The target was a DUF2288 domain-containing protein from Pseudomonadota.

Target sequence: MDSSQHIEIPTYDKLLGETARVSWAEIERMFAVGRVVEVAEPLDLIDVAQAFADDDKDRVRDWMQAGQVGHLADHNAARWAADNSLELWAVVVSPWVLVQERSKR

Starting nanobody, numbered sequentially along the chain: QWQLVESGGGLVQAGGSLRLSCTASGFTVSSYVMGWYRQTAGNEREWVAFIDKIDITNYADSVKGRFTISRDNAKNTVYLQMNSLKPEDTAVYYCATEEQTGFNITYYWGQGTPVTVSS

The two are predicted to dock like this:
Amino acid sequence: MDSSQHIEIPTYDKLLGETARVSWAEIERMFAVGRVVEVAEPLDLIDVAQAFADDDKDRVRDWMQAGQVGHLADHNAARWAADNSLELWAVVVSPWVLVQERSKR
Amino acid sequence: QWQLVESGGGLVQAGGSLRLSCTASGFTVSSYVMGWYRQTAGNEREWVAFIDKIDITNYADSVKGRFTISRDNAKNTVYLQMNSLKPEDTAVYYCATEEQTGFNITYYWGQGTPVTVSS
């Protein structure tokens, strides 16, 4: 059996189903090893996750250059660590943990 | 059997440069996340740098602008170019690959290569 045939790029619906609200405590160690990527509103977190899963380097770089996607900055990490009431949503596309802070209603 | 062998460590004066190498056997470095970590006596291992399968990199703040991780797929080797070395960079440096499930990482470590930066 060819194991390379079992490597699947997840669908939008699968990534959506794997998206969850998280606390800082749950992602802190991943930040400490450089894996947390911040996704700005108004981007759809799942669209960004799909681009990472597709290895779409051009889309990822365009978002990073525009400041819409980036490695989580220390000042934002400190703010997230200090306020457990913040609404943080995360999806994993290995090795990355993509996190989006959602505005209050 | 997976194996990682680091080399290139040694004694260097502050302001100097070293290039560490990490040669893998039993797996292909291009197919995995590869990273460098360092450890001083009495402390936990500290993340330094990593490179993912499509060459996206990240660095610890303490080394940004001074260290560069890279990969040579033909030699199955990962490098850490360390410039502008400081005495606080003194440590045993470890190469690692990893497996990740959710927010959990299992590391496969090399044996380490010691680096001493004298003032």
């Amino acid at each position: 059996m060819d194991s390379s045939q079992h490597i699947e790029i997840p669908t939008y619906d699968k990534l959506l189903g794997e998206t969850a609200r998280v606390s800082w405590a749950e992602i802190e160690r991943m930040f400490a090893v450089g894996r947390v990527v911040e996704v700005a509103e108004p981007l759809d977190l799942i669209d960004v996750a799909q681009a990472f899963a597709d290895d779409d380097k051009d889309r990822v770089r365009d978002w990073m250059q525009a400041g819409q996607v980036g490695h989580l900055a220390d000042h934002n990490a400190a703010r997230w660590a200090a306020d457990n009431s913040l609404e943080l949503w995360a999806v994993v596309v290995s090795p990355w943990v993509l996190v989006q802070e959602r505005s209050k209603r | 059997q997976w194996q990682l062998v680091e080399s290139g460590g040694g004694l260097v004066q502050a302001g100097g440069s070293l290039r560490l190498s990490c040669t893998a056997s039993g797996f292909t470095v291009s197919s995995y996340v590869m990273g460098w970590y360092r450890q001083t006596a009495g402390n936990e291992r500290e993340w330094v740098a990593f490179i993912d399968k499509i060459d996206i990199t990240n660095y610890a703040d303490s080394v940004k602008g001074r260290f560069t991780i890279s990969r040579d797929n033909a030699k199955n080797t990962v490098y850490l170019q360390m410039n502008s070395l400081k005495p606080e960079d003194t440590a045993v440096y470890y190469c690692a690959t990893e497996e990740q499930t959710g927010f959990n990482i299992t590391y496969y470590w090399g044996q380490g290569t010691p680096v001493t930066v004298s003032s």

All structures and binding effects here were computed, so read them as predictions rather than measurements.

## Step 1: I54Q and F103K

The complex with I54Q in CDR2 and F103K in CDR3 was predicted to hold far less tightly than that of the starting design, which remained the incumbent. Binder I54 had rested against target D55 and K57, while F103 filled a largely hydrophobic target patch: V22, E26, I27, M30, V92 and V97. The variant could not be placed reliably. A charged lysine probably suited that patch poorly, though either replacement could have contributed.

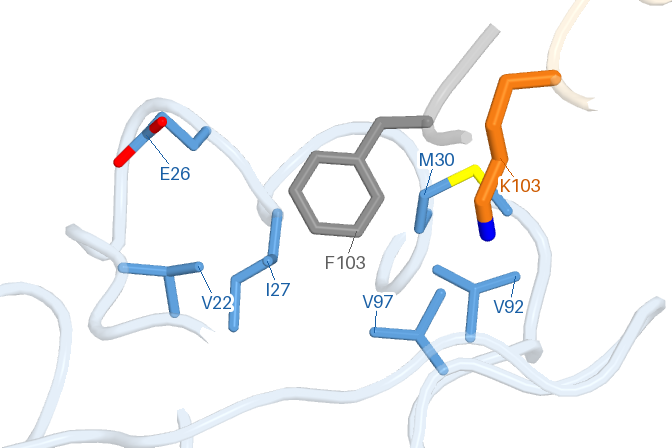
F103K overlaid on the earlier pose, with the old side chain gray, the new one orange, and target V22, E26, I27, M30, V92 and V97 blue. These views use one predicted model apiece and draw its polar contacts as dashes; the text follows the consensus of the predictions, so the two can differ.

## Step 2: V33I and Y107S

Set against the incumbent, the variant with V33I in CDR1 and Y107S in CDR3 was judged far worse in predicted binding. Binder position 33 still touched target P95, but serine lost the tyrosine's glancing contact with target V33. Binder Y37 also lost its hydrogen bond to target R35. These modest changes did not clearly explain the drop.

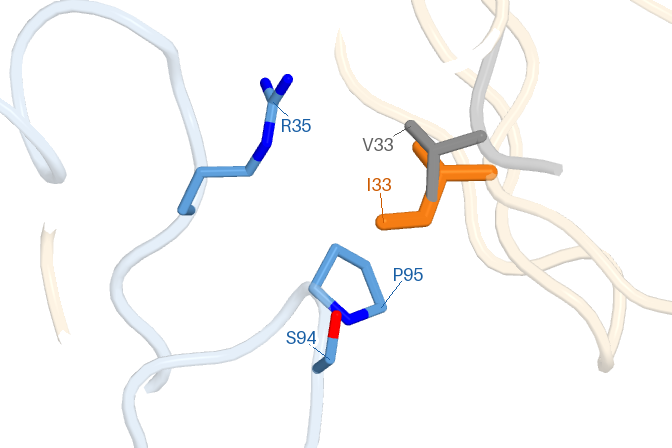
V33I beside target R35, S94 and P95.

## Step 3: I54Q and F103D

The computed outcome of I54Q with F103D was a large loss of binding. Again, no trustworthy pose emerged. Aspartate is short and costly to bury, so it was presumably a poor substitute for a ring among hydrophobic side chains, although I54Q's share remained unknown.

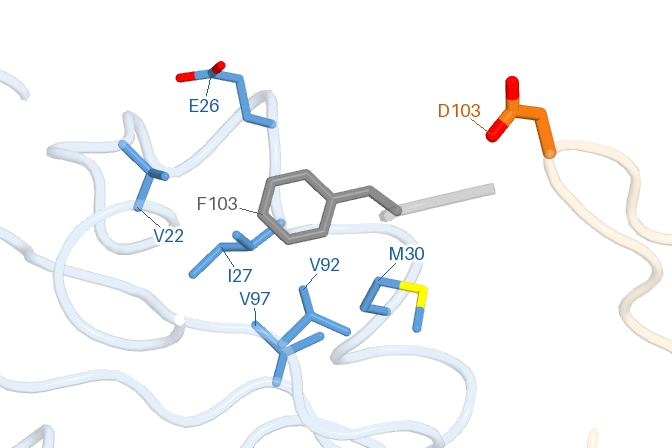
F103D overlaid on the earlier pose, among target V22, E26, I27, M30, V92 and V97.

## Step 4: F50Y

With F50Y in CDR2, predicted affinity fell sharply. Phenylalanine had nestled against target G34, R35, P95 and W96, whereas the variant's placement was uncertain. Tyrosine adds only a hydroxyl, suggesting that this site lacked either the room or a hydrogen-bonding partner for it.

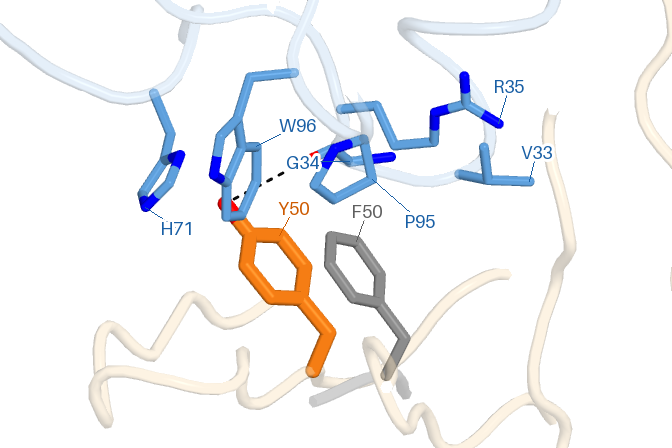
F50Y with target V33, G34, R35, H71, P95 and W96.

## Step 5: E98F

Applied to CDR3, E98F was predicted to be highly detrimental to binding. Glutamate had formed a salt bridge with target R35, and the variant found no convincing binding arrangement. Losing the negative charge, adding a bulky ring, or both could have been responsible.

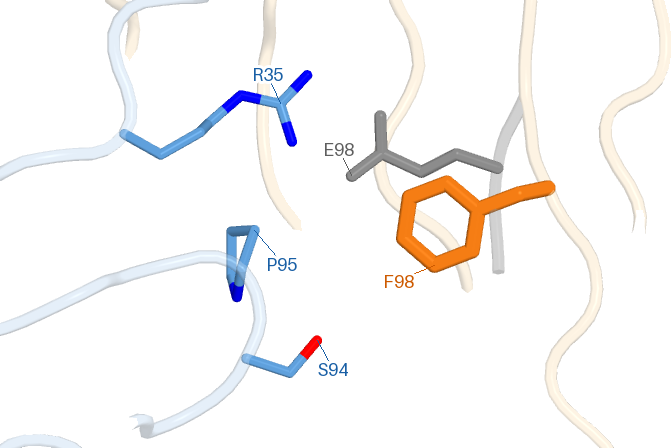
E98F overlaid on the earlier pose, near target R35, S94 and P95.

## Step 6: I105H

The modelled complex carrying I105H in CDR3 was much weaker than the incumbent's. Isoleucine had leaned on target M30, but the more polar histidine made no lasting contact. Binder F103 also lost touch with target V22, E26 and V92, suggesting that I105 helped seat the nearby ring.

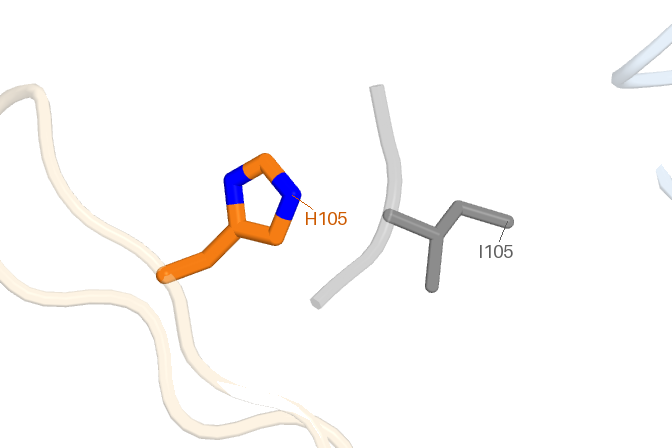
I105H with the old binder overlaid on the new pose and no target residue close enough to draw.

## Step 7: I56L

The CDR2 replacement I56L was judged better than the incumbent in predicted binding and was carried forward. Isoleucine had contacted target W96; leucine kept that contact and also reached target F52 and M64. The two side chains are the same size, but leucine branches farther from the backbone, which apparently fitted this hydrophobic surface better.

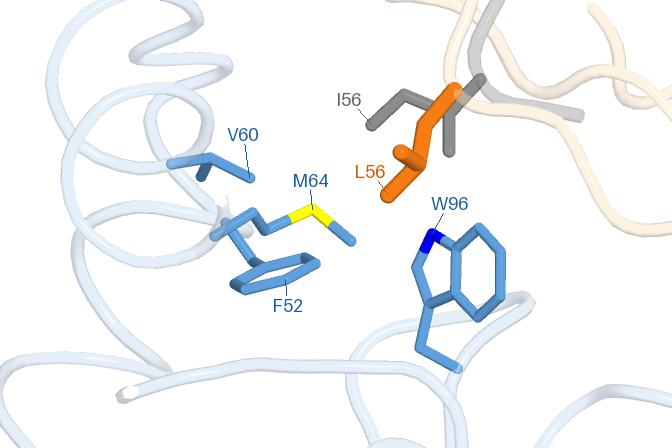
I56L beside target F52, V60, M64 and W96.

## Step 8: F50W

F50W brought a large predicted loss of binding. Tryptophan hydrogen-bonded to the backbone of target V33 and G34 and reached target H71, but gave up phenylalanine's packing against R35. Nearby, binder Y37 and Q100 lost or changed hydrogen-bonding partners. Together with F50Y, this suggested a site intolerant of larger, more polar rings, even one offering new bonds.

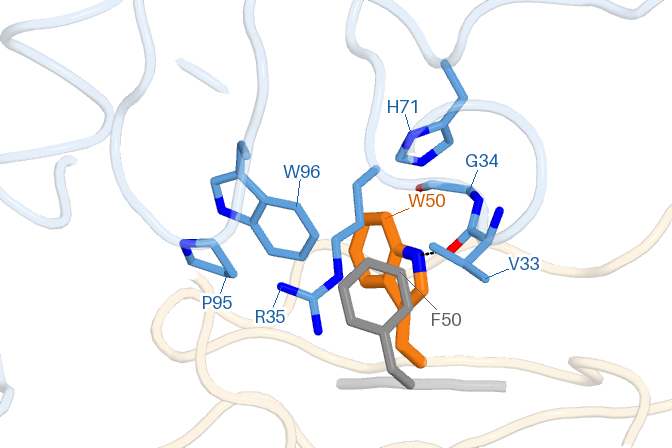
F50W with target V33, G34, R35, H71, P95 and W96.

## Step 9: F103D

With F103D alone, computed affinity decreased steeply. Aspartate made no stable contact where the ring had covered the target's hydrophobic patch, and binder I105 came away from target M30. This replacement was therefore damaging even without I54Q, probably because CDR3 had lost its anchor.

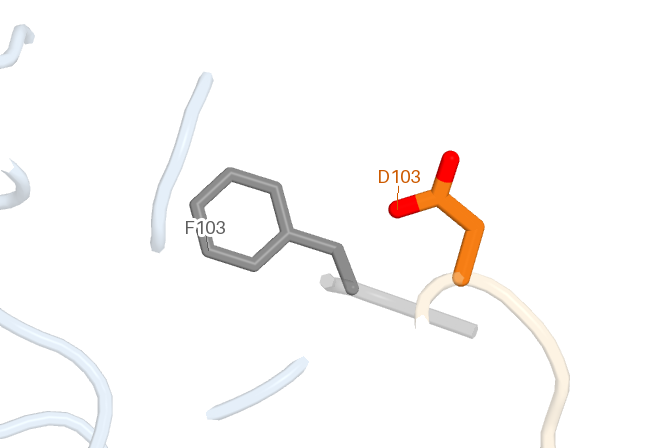
F103D with the old binder overlaid on the new pose and no target residue within drawing range.

## Step 10: I105Y

I105Y was predicted to be detrimental to binding, though the loss was less severe than with histidine. Tyrosine preserved the incumbent's contacts with target M30 and R35 and added a hydrogen bond to the backbone of target P95. The contacts did not explain the decline; a compact aliphatic side chain may simply have fitted more comfortably.

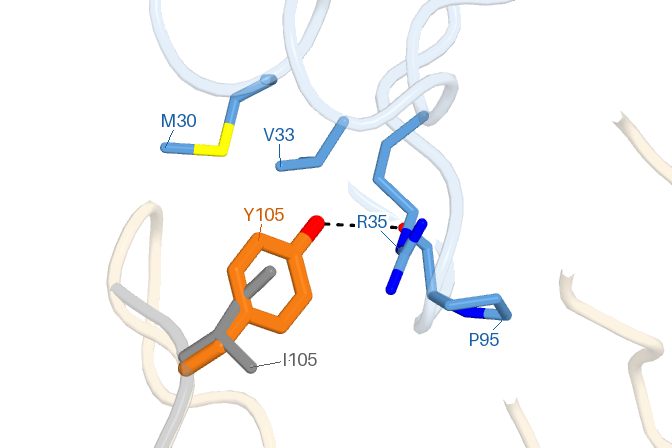
I105Y near target M30, V33, R35 and P95.

## Step 11: D52P and F103S

With D52P in CDR2 and F103S, the nanobody was expected to bind far less tightly than the incumbent. Proline still touched target W96 but lost aspartate's hydrogen bond to it and its contact with P95. The pose shifted, and binder S103 left the hydrophobic patch for target I9, Y12 and D13. Those new contacts evidently did not compensate, and neither replacement could be blamed alone.

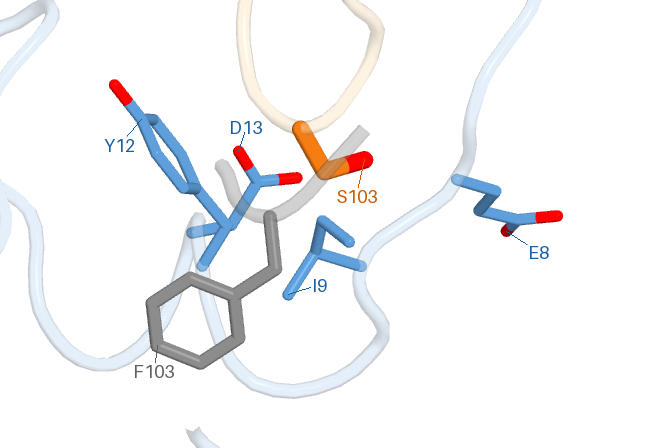
F103S with the old binder overlaid on the new pose, near target E8, I9, Y12 and D13.

## Step 12: E98D

Compared with the incumbent, E98D showed better predicted binding and took its place. Aspartate retained the salt bridge to target R35. Binder Q100 switched its hydrogen bond from target S94 to R35, while binder Y37 lost its own bond to that arginine. The shorter acid may have held R35 more favorably, since similar changes at Q100 and Y37 had not rescued F50W.

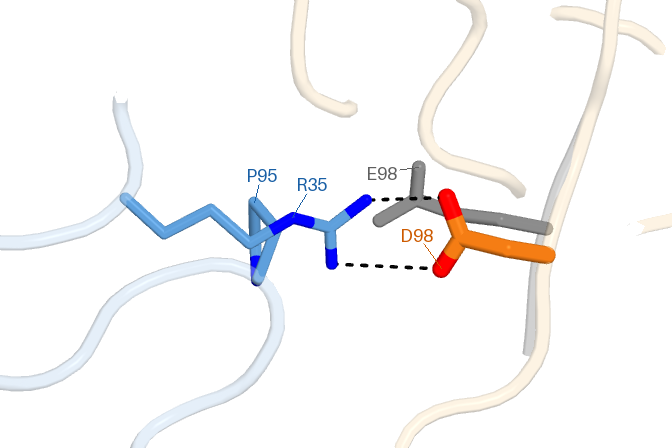
E98D beside target R35 and P95.

## Step 13: Y107T

The modelled result of Y107T was a large loss of binding. Tyrosine had only grazed target V33 and R35, and threonine made no persistent contact. So small a difference did not account for the outcome. The ring may have supported the shape of CDR3, which would also fit the earlier loss involving Y107S.

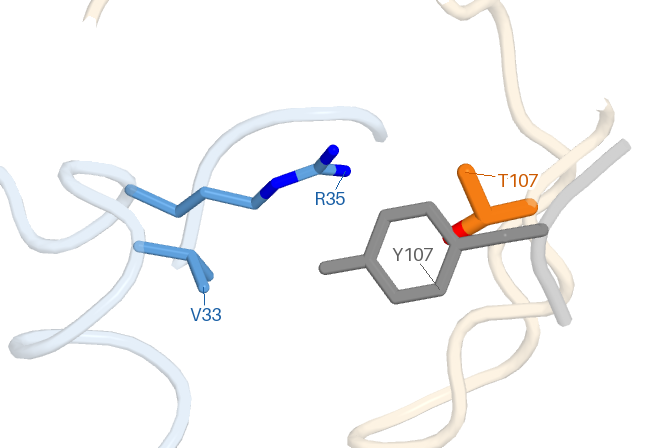
Y107T near target V33 and R35.

## Step 14: K53R and L56I

Predicted affinity was roughly maintained with K53R and L56I, both in CDR2, so the incumbent stayed. Arginine formed a salt bridge with target D55, which lysine had scarcely reached. At position 56, both side chains touched target M64 and W96 in this comparison. A gain from arginine might have offset the cost of undoing I56L.

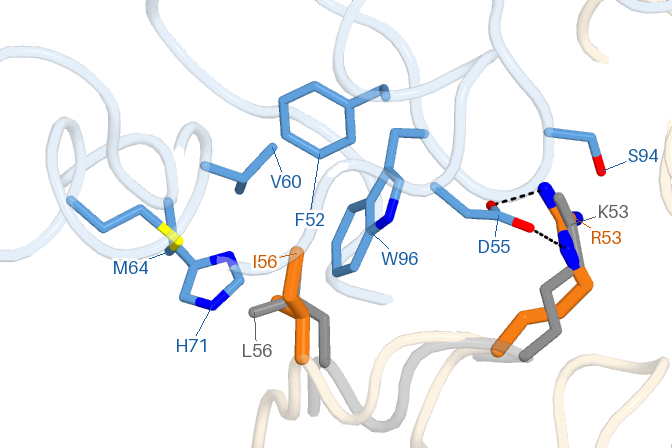
L56I and K53R with target F52, D55, V60, M64, H71, S94 and W96.

## Step 15: V33T and K53R

Applied together, V33T and K53R were predicted to benefit binding, and both were kept. Threonine sat against target P95, as valine had. Arginine again paired with target D55 and now also hydrogen-bonded to the backbone of target S94, while the binder's own D55 gained a salt bridge to target K57. This polar network was a plausible explanation, but neither replacement was tested alone.

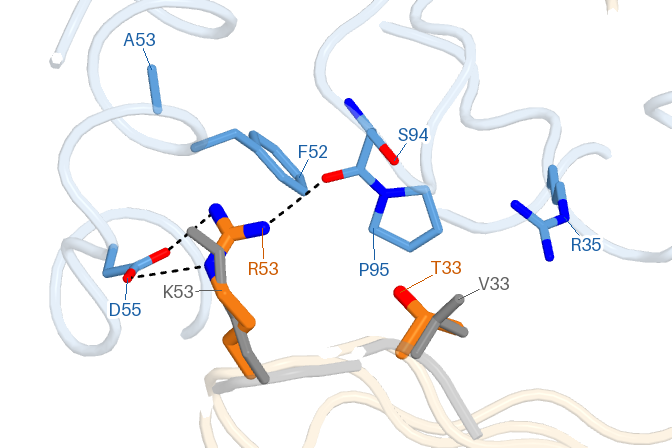
K53R and V33T with target R35, F52, A53, D55, S94 and P95.

## Step 16: G26H

The complex with G26H in CDR1 was predicted to be about as tight as the incumbent's, and the replacement was not kept. Neither glycine nor histidine consistently touched the target, which probably explained the indifference.

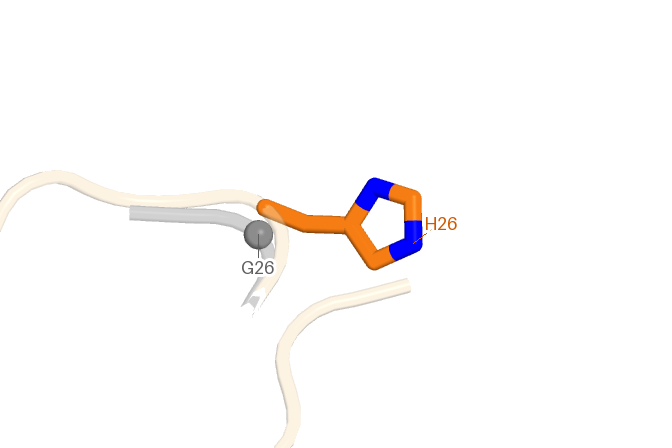
G26H, with no target residue near enough to show.

## What the target wants

The best design carried V33T, K53R, I56L and E98D. It had a confidently modelled interface and far better predicted binding than the start.

Final sequence: QWQLVESGGGLVQAGGSLRLSCTASGFTVSSYTMGWYRQTAGNEREWVAFIDRIDLTNYADSVKGRFTISRDNAKNTVYLQMNSLKPEDTAVYYCATDEQTGFNITYYWGQGTPVTVSS

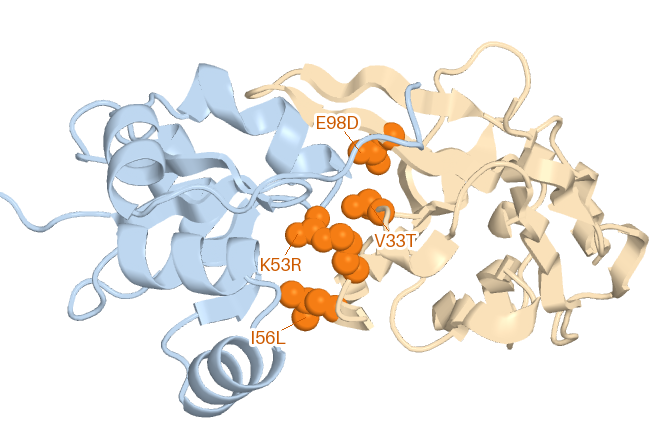
The final complex, with the target pale blue, the binder pale orange and the side chains changed from the start as orange spheres.

The predictions favored hydrophobic side chains of particular shapes. Binder F103 covered the patch around target I27, M30 and V97, with I105 alongside on M30. Binder F50 fitted against target G34, R35 and W96, and L56 reached target F52, M64 and W96.

They also favored complementary charges: an acid at binder position 98, preferably aspartate, facing target R35, and R53, introduced with T33, facing target D55. The best design also retained binder D52, hydrogen-bonded to target W96, and Y107, which mattered despite its light contact.

The models argued against charge at binder position 103, larger or more polar rings at 50, phenylalanine at 98, histidine or tyrosine at 105, and small polar residues at 107. At positions 50 and 105, extra hydrogen bonds were not enough to make a bulkier side chain worthwhile.